Student: The target is a PDZ domain-containing protein from Dorylaimia, possibly just one domain of it, and the binder is a nanobody.

Target sequence: MSTTETVTVRMSRSDPSTIWGFRLHGGKEFSTPLVISKVTERSLSERAGLKEGDQVVSISGRSAASMFHKEAQEAIFACGDNVELVVQRY

Starting nanobody: QVQLVESGGGLVQAGGSLRLSCAASGRTSDIVLVGWFRQAPGKEREFVAVVLSLLGNTDYAHSVKGRFTISRDNAKNTVYLQMNSLKPEDTAVYYCAVQDTGSEIGEYAYWGQGTQVTVSS

In silico complex, binder last:
């Protein structure tokens, strides 16, 4: 019936100014799930296996289910140079 | 749609202090974080400091840790960089920059025009 899979995406950078290379859409204030809306070609995110349409389930161990949009962005930044996203992929 | 204006630069002797200001206007509620960068002649622009909008967490380049302090005044939509124990190698144009909610994660989408800091020996 369902064709979803859970994927763990781990990304690392050497410098806080490095762009991860994805865009995020949604969040609690919009009553929609947090979703990867774009992955930039040849970015760290693409190389790590992140894909457009991935629904973000957790950010480095924190549940993303009830995060506001800005909260999710700040949570990603607060992870520093090593980010783990758990996503649901359809 | 965020505009940034830096101020507070100038000429100072080594060991002195300056405080830079970055005033934000426009869609300031979309700001996720504010960073300071600097660029010396003939060098690449380098990260200096950052502060998060909601959480208030800060981070610093190793070369300035312990000497520089970033802070913010939410009521004024202004971020400050307090620079103490200045050295000639701190001479550069200092830029503030913003990541907003509409950009790629990690992208500084809006930049100020810069303010010159010159540290004489």
């Amino acid at each position: 019936m369902s064709t979803t899979e859970t994927v763990t995406v781990r990304m690392s950078r050497s410098d806080p100014s490095t762009i991860w290379g994805f865009r995020l859409h949604g969040g609690k204030e919009f009553s929609t799930p947090l979703v990867i809306s774009k992955v930039t070609e040849r970015s760290l995110s693409e190389r790590a296996g992140l894909k457009e349409g991935d629904q973000v389930v957790s950010i480095s161990g924190r549940s993303a289910a009830s995060m506001f949009h800005k909260e999710a962005q700040e949570a990603i930044f607060a992870c520093g140079d090593n980010v783990e996203l758990v996503v649901q992929r359809y | 749609q965020v505009q940034l204006v830096e101020s507070g630069g100038g000429l100072v002797q080594a060991g002195g202090s300056l405080r830079l200001s970055c005033a934000a206007s426009g869609r300031t509620s979309d700001i996720v974080l504010v960073g300071w960068f600097r660029q010396a002649p003939g060098k690449e622009r380098e990260f200096v400091a950052v502060v998060l909008s909601l959480l208030g967490n800060t981070d610093y380049a190793h070369s300035v840790k312990g000497r520089f302090t970033i802070s913010r005044d939410n009521a004024k939509n202004t971020v400050y960089l307090q620079m103490n124990s200045l050295k000639p190698e701190d001479t550069a144009v200092y830029y503030c920059a913003v990541q907003d909610t509409g950009s790629e994660i990690g992208e500084y989408a809006y930049w100020g025009q810069g303010t010159q800091v010159t540290v004489s020996s």

Numbering runs sequentially along each chain. Where is the site?

Tutor: It spans the target's loop around P16 to G21, the strand from F22 to L24, nearby T40, and the helix from H69 to A78. The structures are modeled, so every binding effect is a prediction too. Each step is built on and compared with the best design so far, the reference.

Student: Does L33E leave the target bound more firmly than the starting reference does?

Tutor: No, less firmly, by prediction. L33 in CDR1 rests against target F77, and with glutamate no reliable complex emerges. A charge is probably a poor partner for that nonpolar ring.

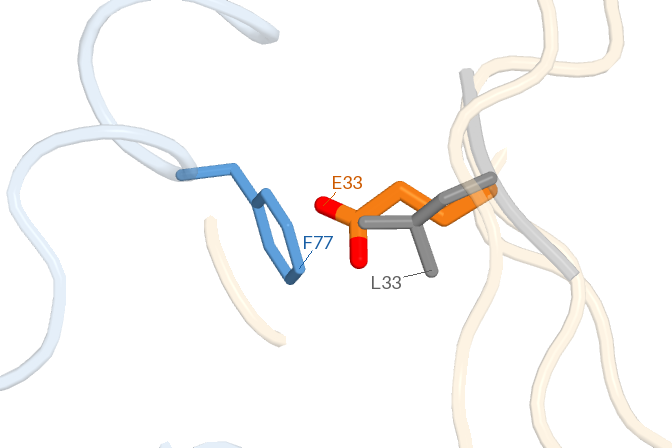
L33E beside target F77, with the old side chain gray, the new one orange and target residues blue. Throughout, dashed lines are the polar contacts of just the one model drawn; only those that persist from model to model count as bonds in the text.

Student: Would I31W be a step backward?

Tutor: No, the prediction is more like standing still, so I31 stays. This CDR1 position hydrogen-bonds to target K70 through the backbone, which tryptophan does equally well.

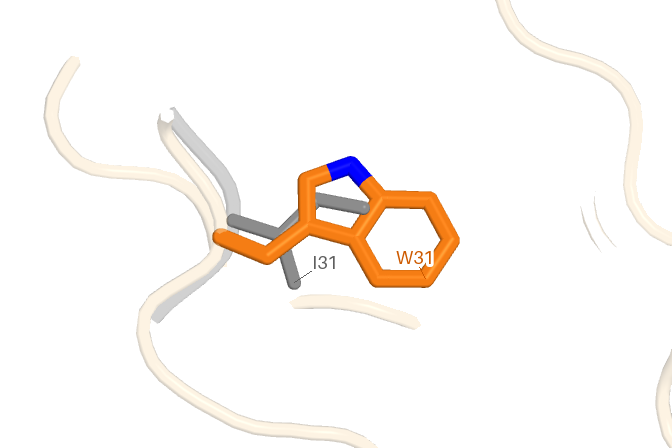
I31W, with no target residue close enough to be drawn.

Student: What would you expect E104F to do to binding strength?

Tutor: Probably nothing, so the reference stands. E104 in CDR3 leans on target R23 and hydrogen-bonds to T40. Phenylalanine gives up that bond but lies against target G21, F22, R23 and K38, while the binder's F37 leaves target S17. The gains may offset the losses.

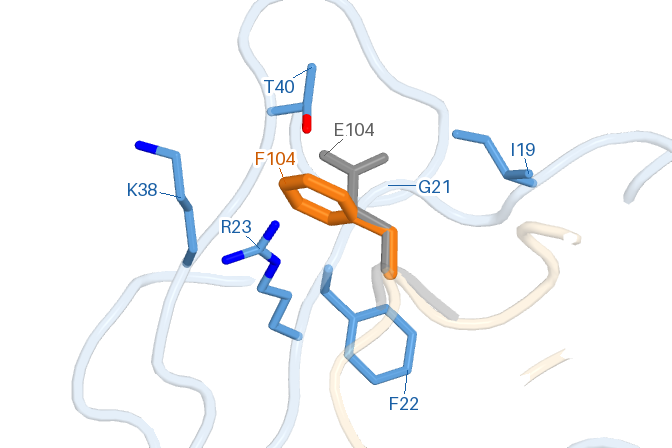
E104F among target I19, G21, F22, R23, K38 and T40.

Student: What happens if we go with I31D, L52W and Q99V together?

Tutor: Predicted binding gets weaker, with no dependable pose. In the reference, I31 bonds to target K70, L52 in CDR2 covers target E74 and F77, and Q99 in CDR3 has no steady partner. Tryptophan might crowd the helix, but no single swap can be blamed.

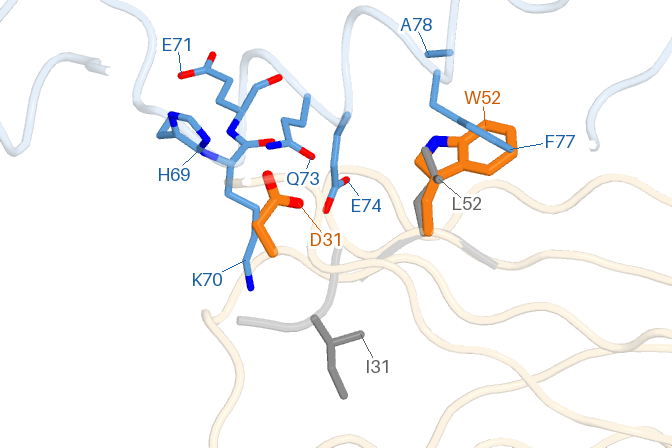
L52W and I31D, laid onto the earlier design's pose, near target K70, E74, F77 and A78.

Student: Is binding impaired by combining G102Q, S103G and I105L?

Tutor: Not at all; it's predicted to be greatly enhanced, and this becomes the reference. All are in CDR3. Position 102 loses its backbone bond to target R23 and, like 103, only grazes it. L105 keeps the backbone pairing with target W20 and F22, a typical way for PDZ domains to hold peptides, and trades target L24 for I76 and F77.

Elsewhere, binder V32 and Q99 gain target F77 and L52 gains A78, while binder V50 leaves F77 and E104 leaves R23. Leucine may fit the hydrophobic groove better, but the credit belongs to the swaps as a set.

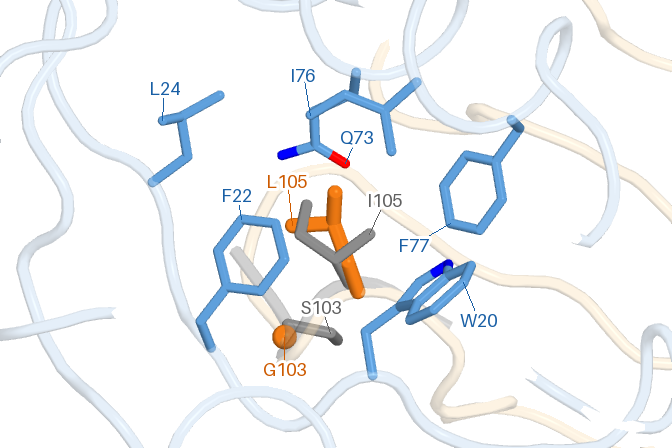
I105L and S103G with target W20, F22, L24, Q73, I76 and F77.

Student: Does E107K give a firmer hold than this new reference?

Tutor: Yes, the modeled hold is firmer, and K107 is carried forward. Both side chains at this CDR3 position lie against target I19. Binder E104 now reaches I19 too, while L52 leaves target E74. No salt bridge appears, so the contacts don't show why reversing the charge helps.

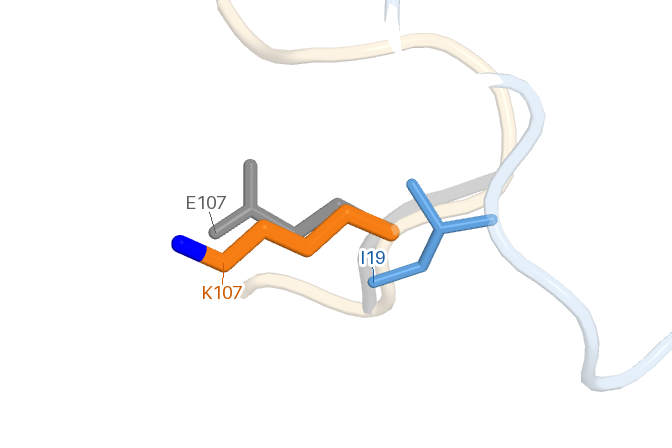
E107K next to target I19.

Student: Would L33I set the binder back?

Tutor: Yes, predicted binding worsens. Isoleucine still meets target F77, but binder V32 loses that ring, and framework residues F37 and F47 lose target S17 and P16, despite CDR2 gaining helix contacts. Branching nearer the backbone may shift how the nanobody sits.

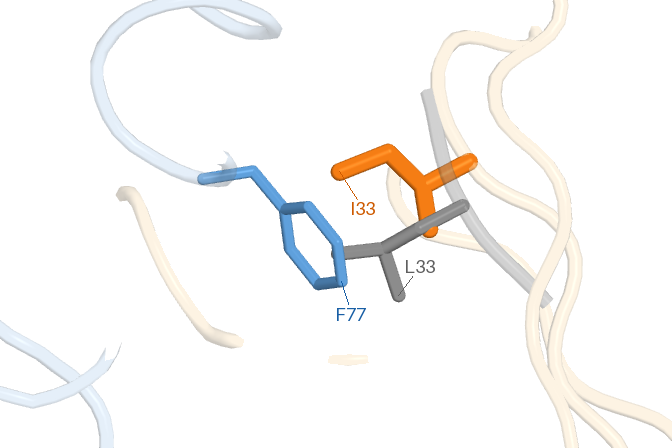
L33I against target F77.

Student: What do you expect from L52F?

Tutor: It probably weakens binding a great deal. Leucine touches target F77 and A78; phenylalanine touches E74 and F77. Binder V50, L54 and L105 gain contacts, but V32 leaves target F77 and the framework again lets go of the target's loop. The ring may be too bulky to seat against the helix.

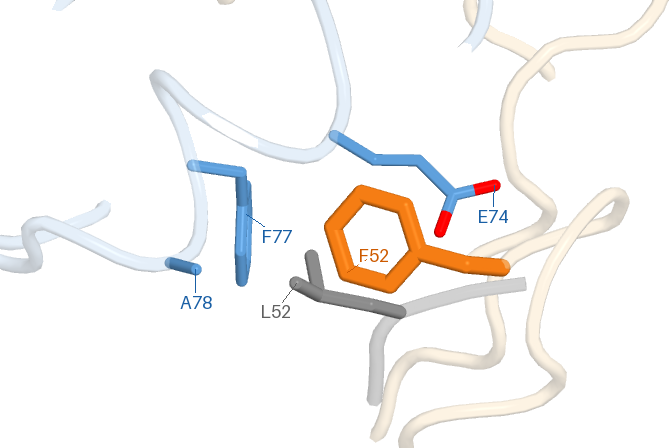
L52F with target E74, F77 and A78.

Student: And what happens with E104D?

Tutor: Computed binding gets much weaker. The shorter acid keeps the hydrogen bond to target T40, trades I19 for G21 and even forms a salt bridge with R23. Binder L52 moves from target A78 to E74, and T101 leaves target K70. These changes don't readily explain the drop, but they show that a new salt bridge guarantees nothing.

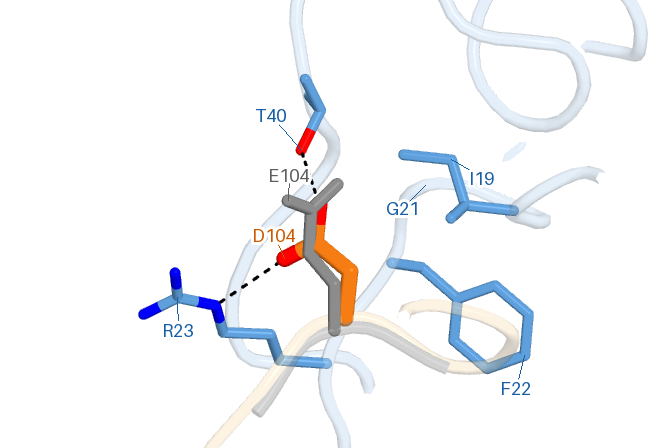
E104D among target I19, G21, F22, R23 and T40.

Student: Does G106V impair binding?

Tutor: Yes, severely, according to the prediction. G106 in CDR3 skims target R13, S17 through W20, and F77. With valine, no convincing pose is found. Such close quarters probably leave little room for a side chain, or the loop may need glycine's backbone freedom.

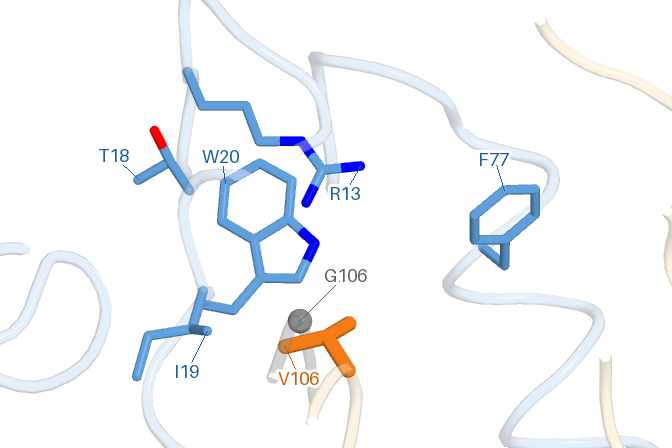
G106V near target R13, T18, I19, W20 and F77.

Student: Is the target held more firmly with L105F?

Tutor: No, the predicted hold is far looser, and the pose becomes uncertain. L105 nestles among target W20, F22, Q73, I76 and F77 while its backbone pairs with the first two. This pocket accepts leucine or isoleucine, so a rigid ring probably overfills it.

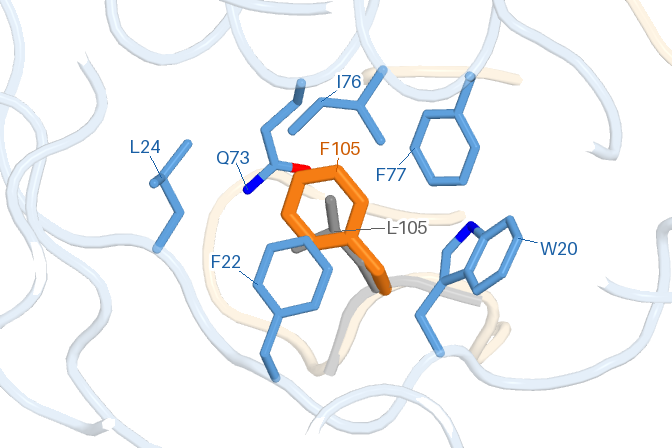
L105F among target W20, F22, L24, Q73, I76 and F77.

Student: Would I31L, L52F and L105I together be a step backward?

Tutor: Yes, modeled binding worsens sharply. L31 keeps the backbone bond to target K70, and F52 again trades target A78 for E74 as the framework contacts vanish. I105 gains target L24 but loses F77 and W20, including the backbone bond to W20. L52F does badly alone, so the other swaps' share is unclear.

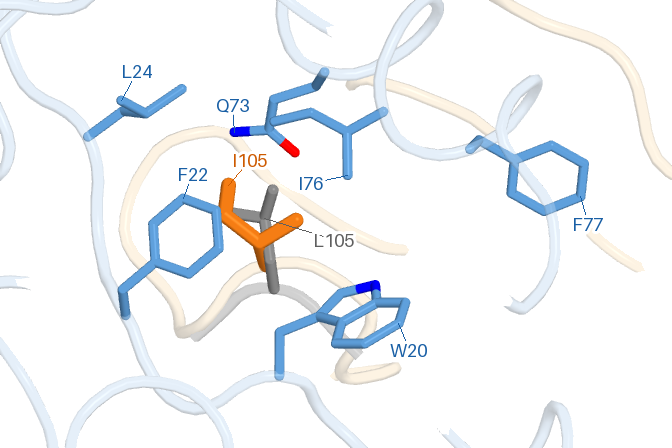
L105I with target W20, F22, L24, Q73, I76 and F77.

Student: What would you expect V32N to do?

Tutor: Probably weaken binding greatly. V32 in CDR1 sits against target Q73, E74 and F77, and the asparagine variant has no reliable pose. The sizes are similar, so the likely cost is burying a polar amide without suitable partners.

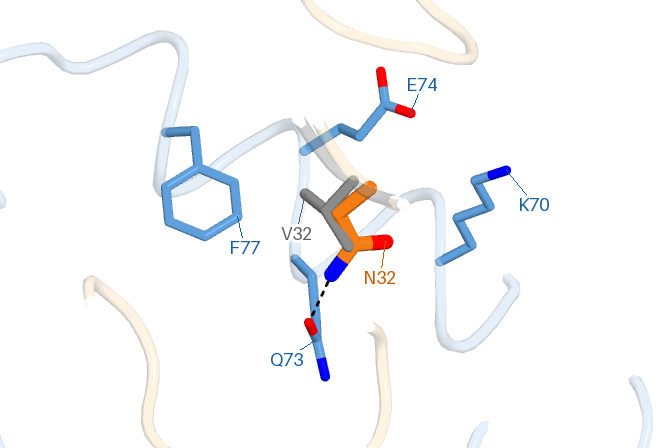
V32N near target K70, Q73, E74 and F77.

Student: What if we go with V32W, D59R and G103W?

Tutor: Predicted binding gets far weaker, and no trustworthy arrangement emerges. In the reference, V32 is tucked against the target's helix, D59 in CDR2 brushes target P16, and G103 brushes target F22 and R23. Every swap adds bulk, so crowding is plausible, though its source isn't isolated.

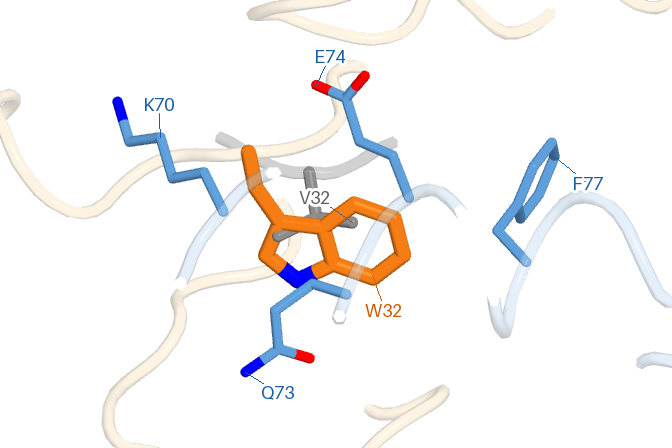
V32W near target K70, Q73, E74 and F77.

Student: Is binding impaired by S53I, L55F and D59N?

Tutor: Yes, the predicted loss is large. All are in CDR2. Position 53 still only skims target K70 and E74, and N59 has no steady partner. F55 keeps leucine's contact and backbone bond with target E74 and adds E71 and A75. Binder L52 and L54 also gain helix contacts, but S29 loses its backbone bond to target K70. More contact isn't necessarily a better fit, and no one swap is clearly responsible.

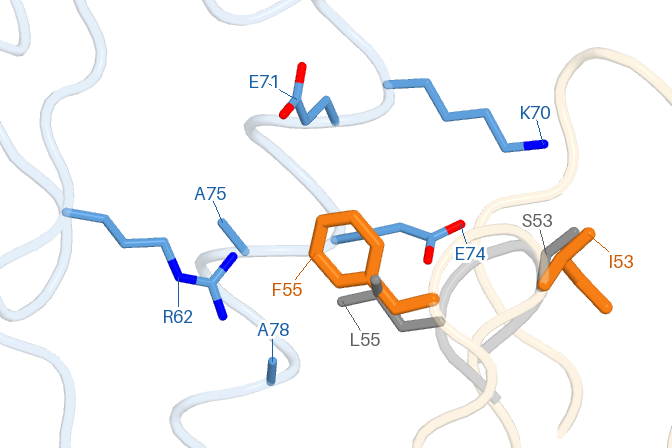
L55F and S53I near target R62, K70, E71, E74, A75 and A78.

Student: Does L52I hold the target more firmly than the reference does?

Tutor: No, about as firmly in the prediction, so the reference stays. Isoleucine keeps target F77 and A78 and adds E74. With the same volume as leucine, it presumably fills the space similarly.

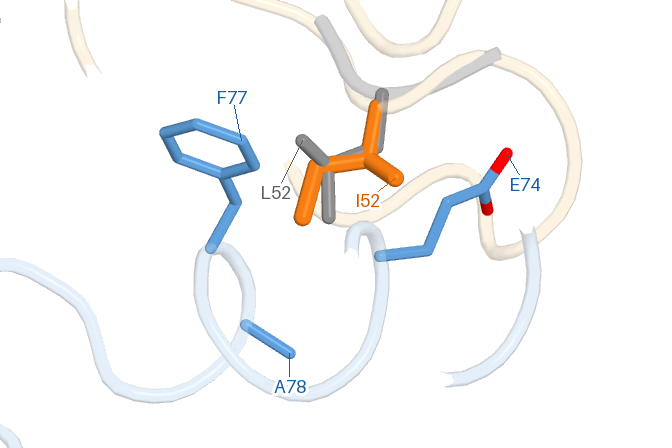
L52I with target E74, F77 and A78.

Student: Would L52A be a step backward?

Tutor: No, it's predicted to be a large step forward, and it becomes the reference. Alanine touches target E74 and F77 but gives up A78. Binder V50 and N57 gain target F77 as V32 and Q99 lose it, L54 gains target E71, and T101 leaves K70. Unlike with phenylalanine, the framework contacts survive. A small side chain probably lets CDR2 settle against the helix, which fits isoleucine being neutral and phenylalanine costly.

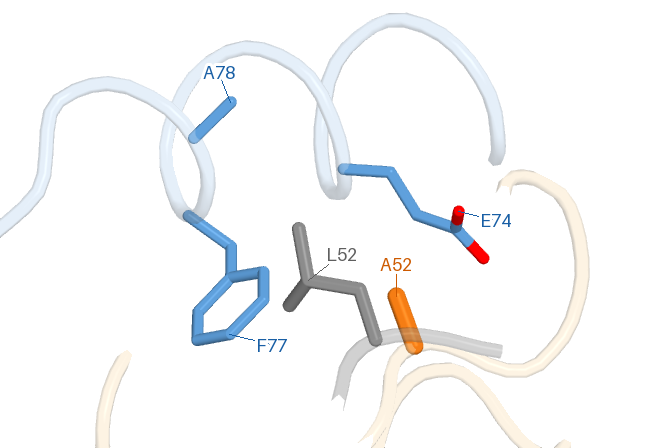
L52A with target E74, F77 and A78.

Student: Which design is best overall?

Tutor: The one carrying L52A, G102Q, S103G, I105L and E107K. It has a confidently modeled interface and is predicted to bind far better than the start.

Final sequence: QVQLVESGGGLVQAGGSLRLSCAASGRTSDIVLVGWFRQAPGKEREFVAVVASLLGNTDYAHSVKGRFTISRDNAKNTVYLQMNSLKPEDTAVYYCAVQDTQGELGKYAYWGQGTQVTVSS

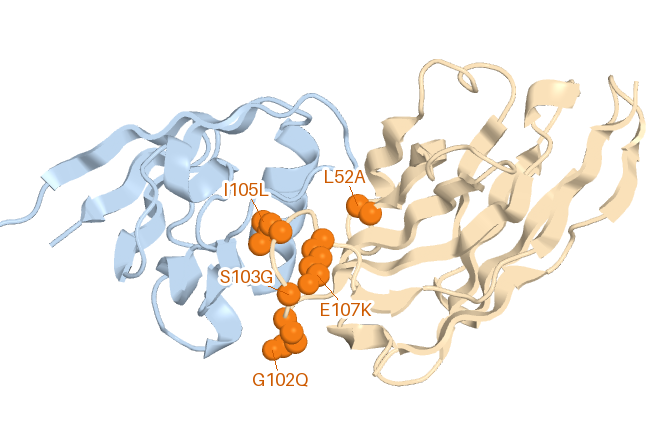
The final complex, with the target pale blue, the binder pale orange and side chains that differ from the start as orange spheres.

Student: So what does this target want from a binder?

Tutor: The predictions favor a mid-sized aliphatic side chain at binder position 105, in the groove formed by target W20, F22, L24 and I76, with its backbone paired to W20 and F22. The best design uses leucine, alongside Q102 and G103. Nearby, they favor glycine at 106 and lysine over glutamate at 107. Position 104 tolerates phenylalanine in the starting design, whereas aspartate fares badly later.

Along the target's helix, they favor nonpolar binder residues: valine at 32, leucine at 33 and small alanine at 52, with the last two against target F77. Binder S53, L54 and L55 make backbone bonds to target E74, framework F37 and F47 rest on the target's loop, and position 31 is permissive.

They disfavor asparagine at 32, glutamate or isoleucine at 33, aromatic bulk at 52 or 105, and valine at 106.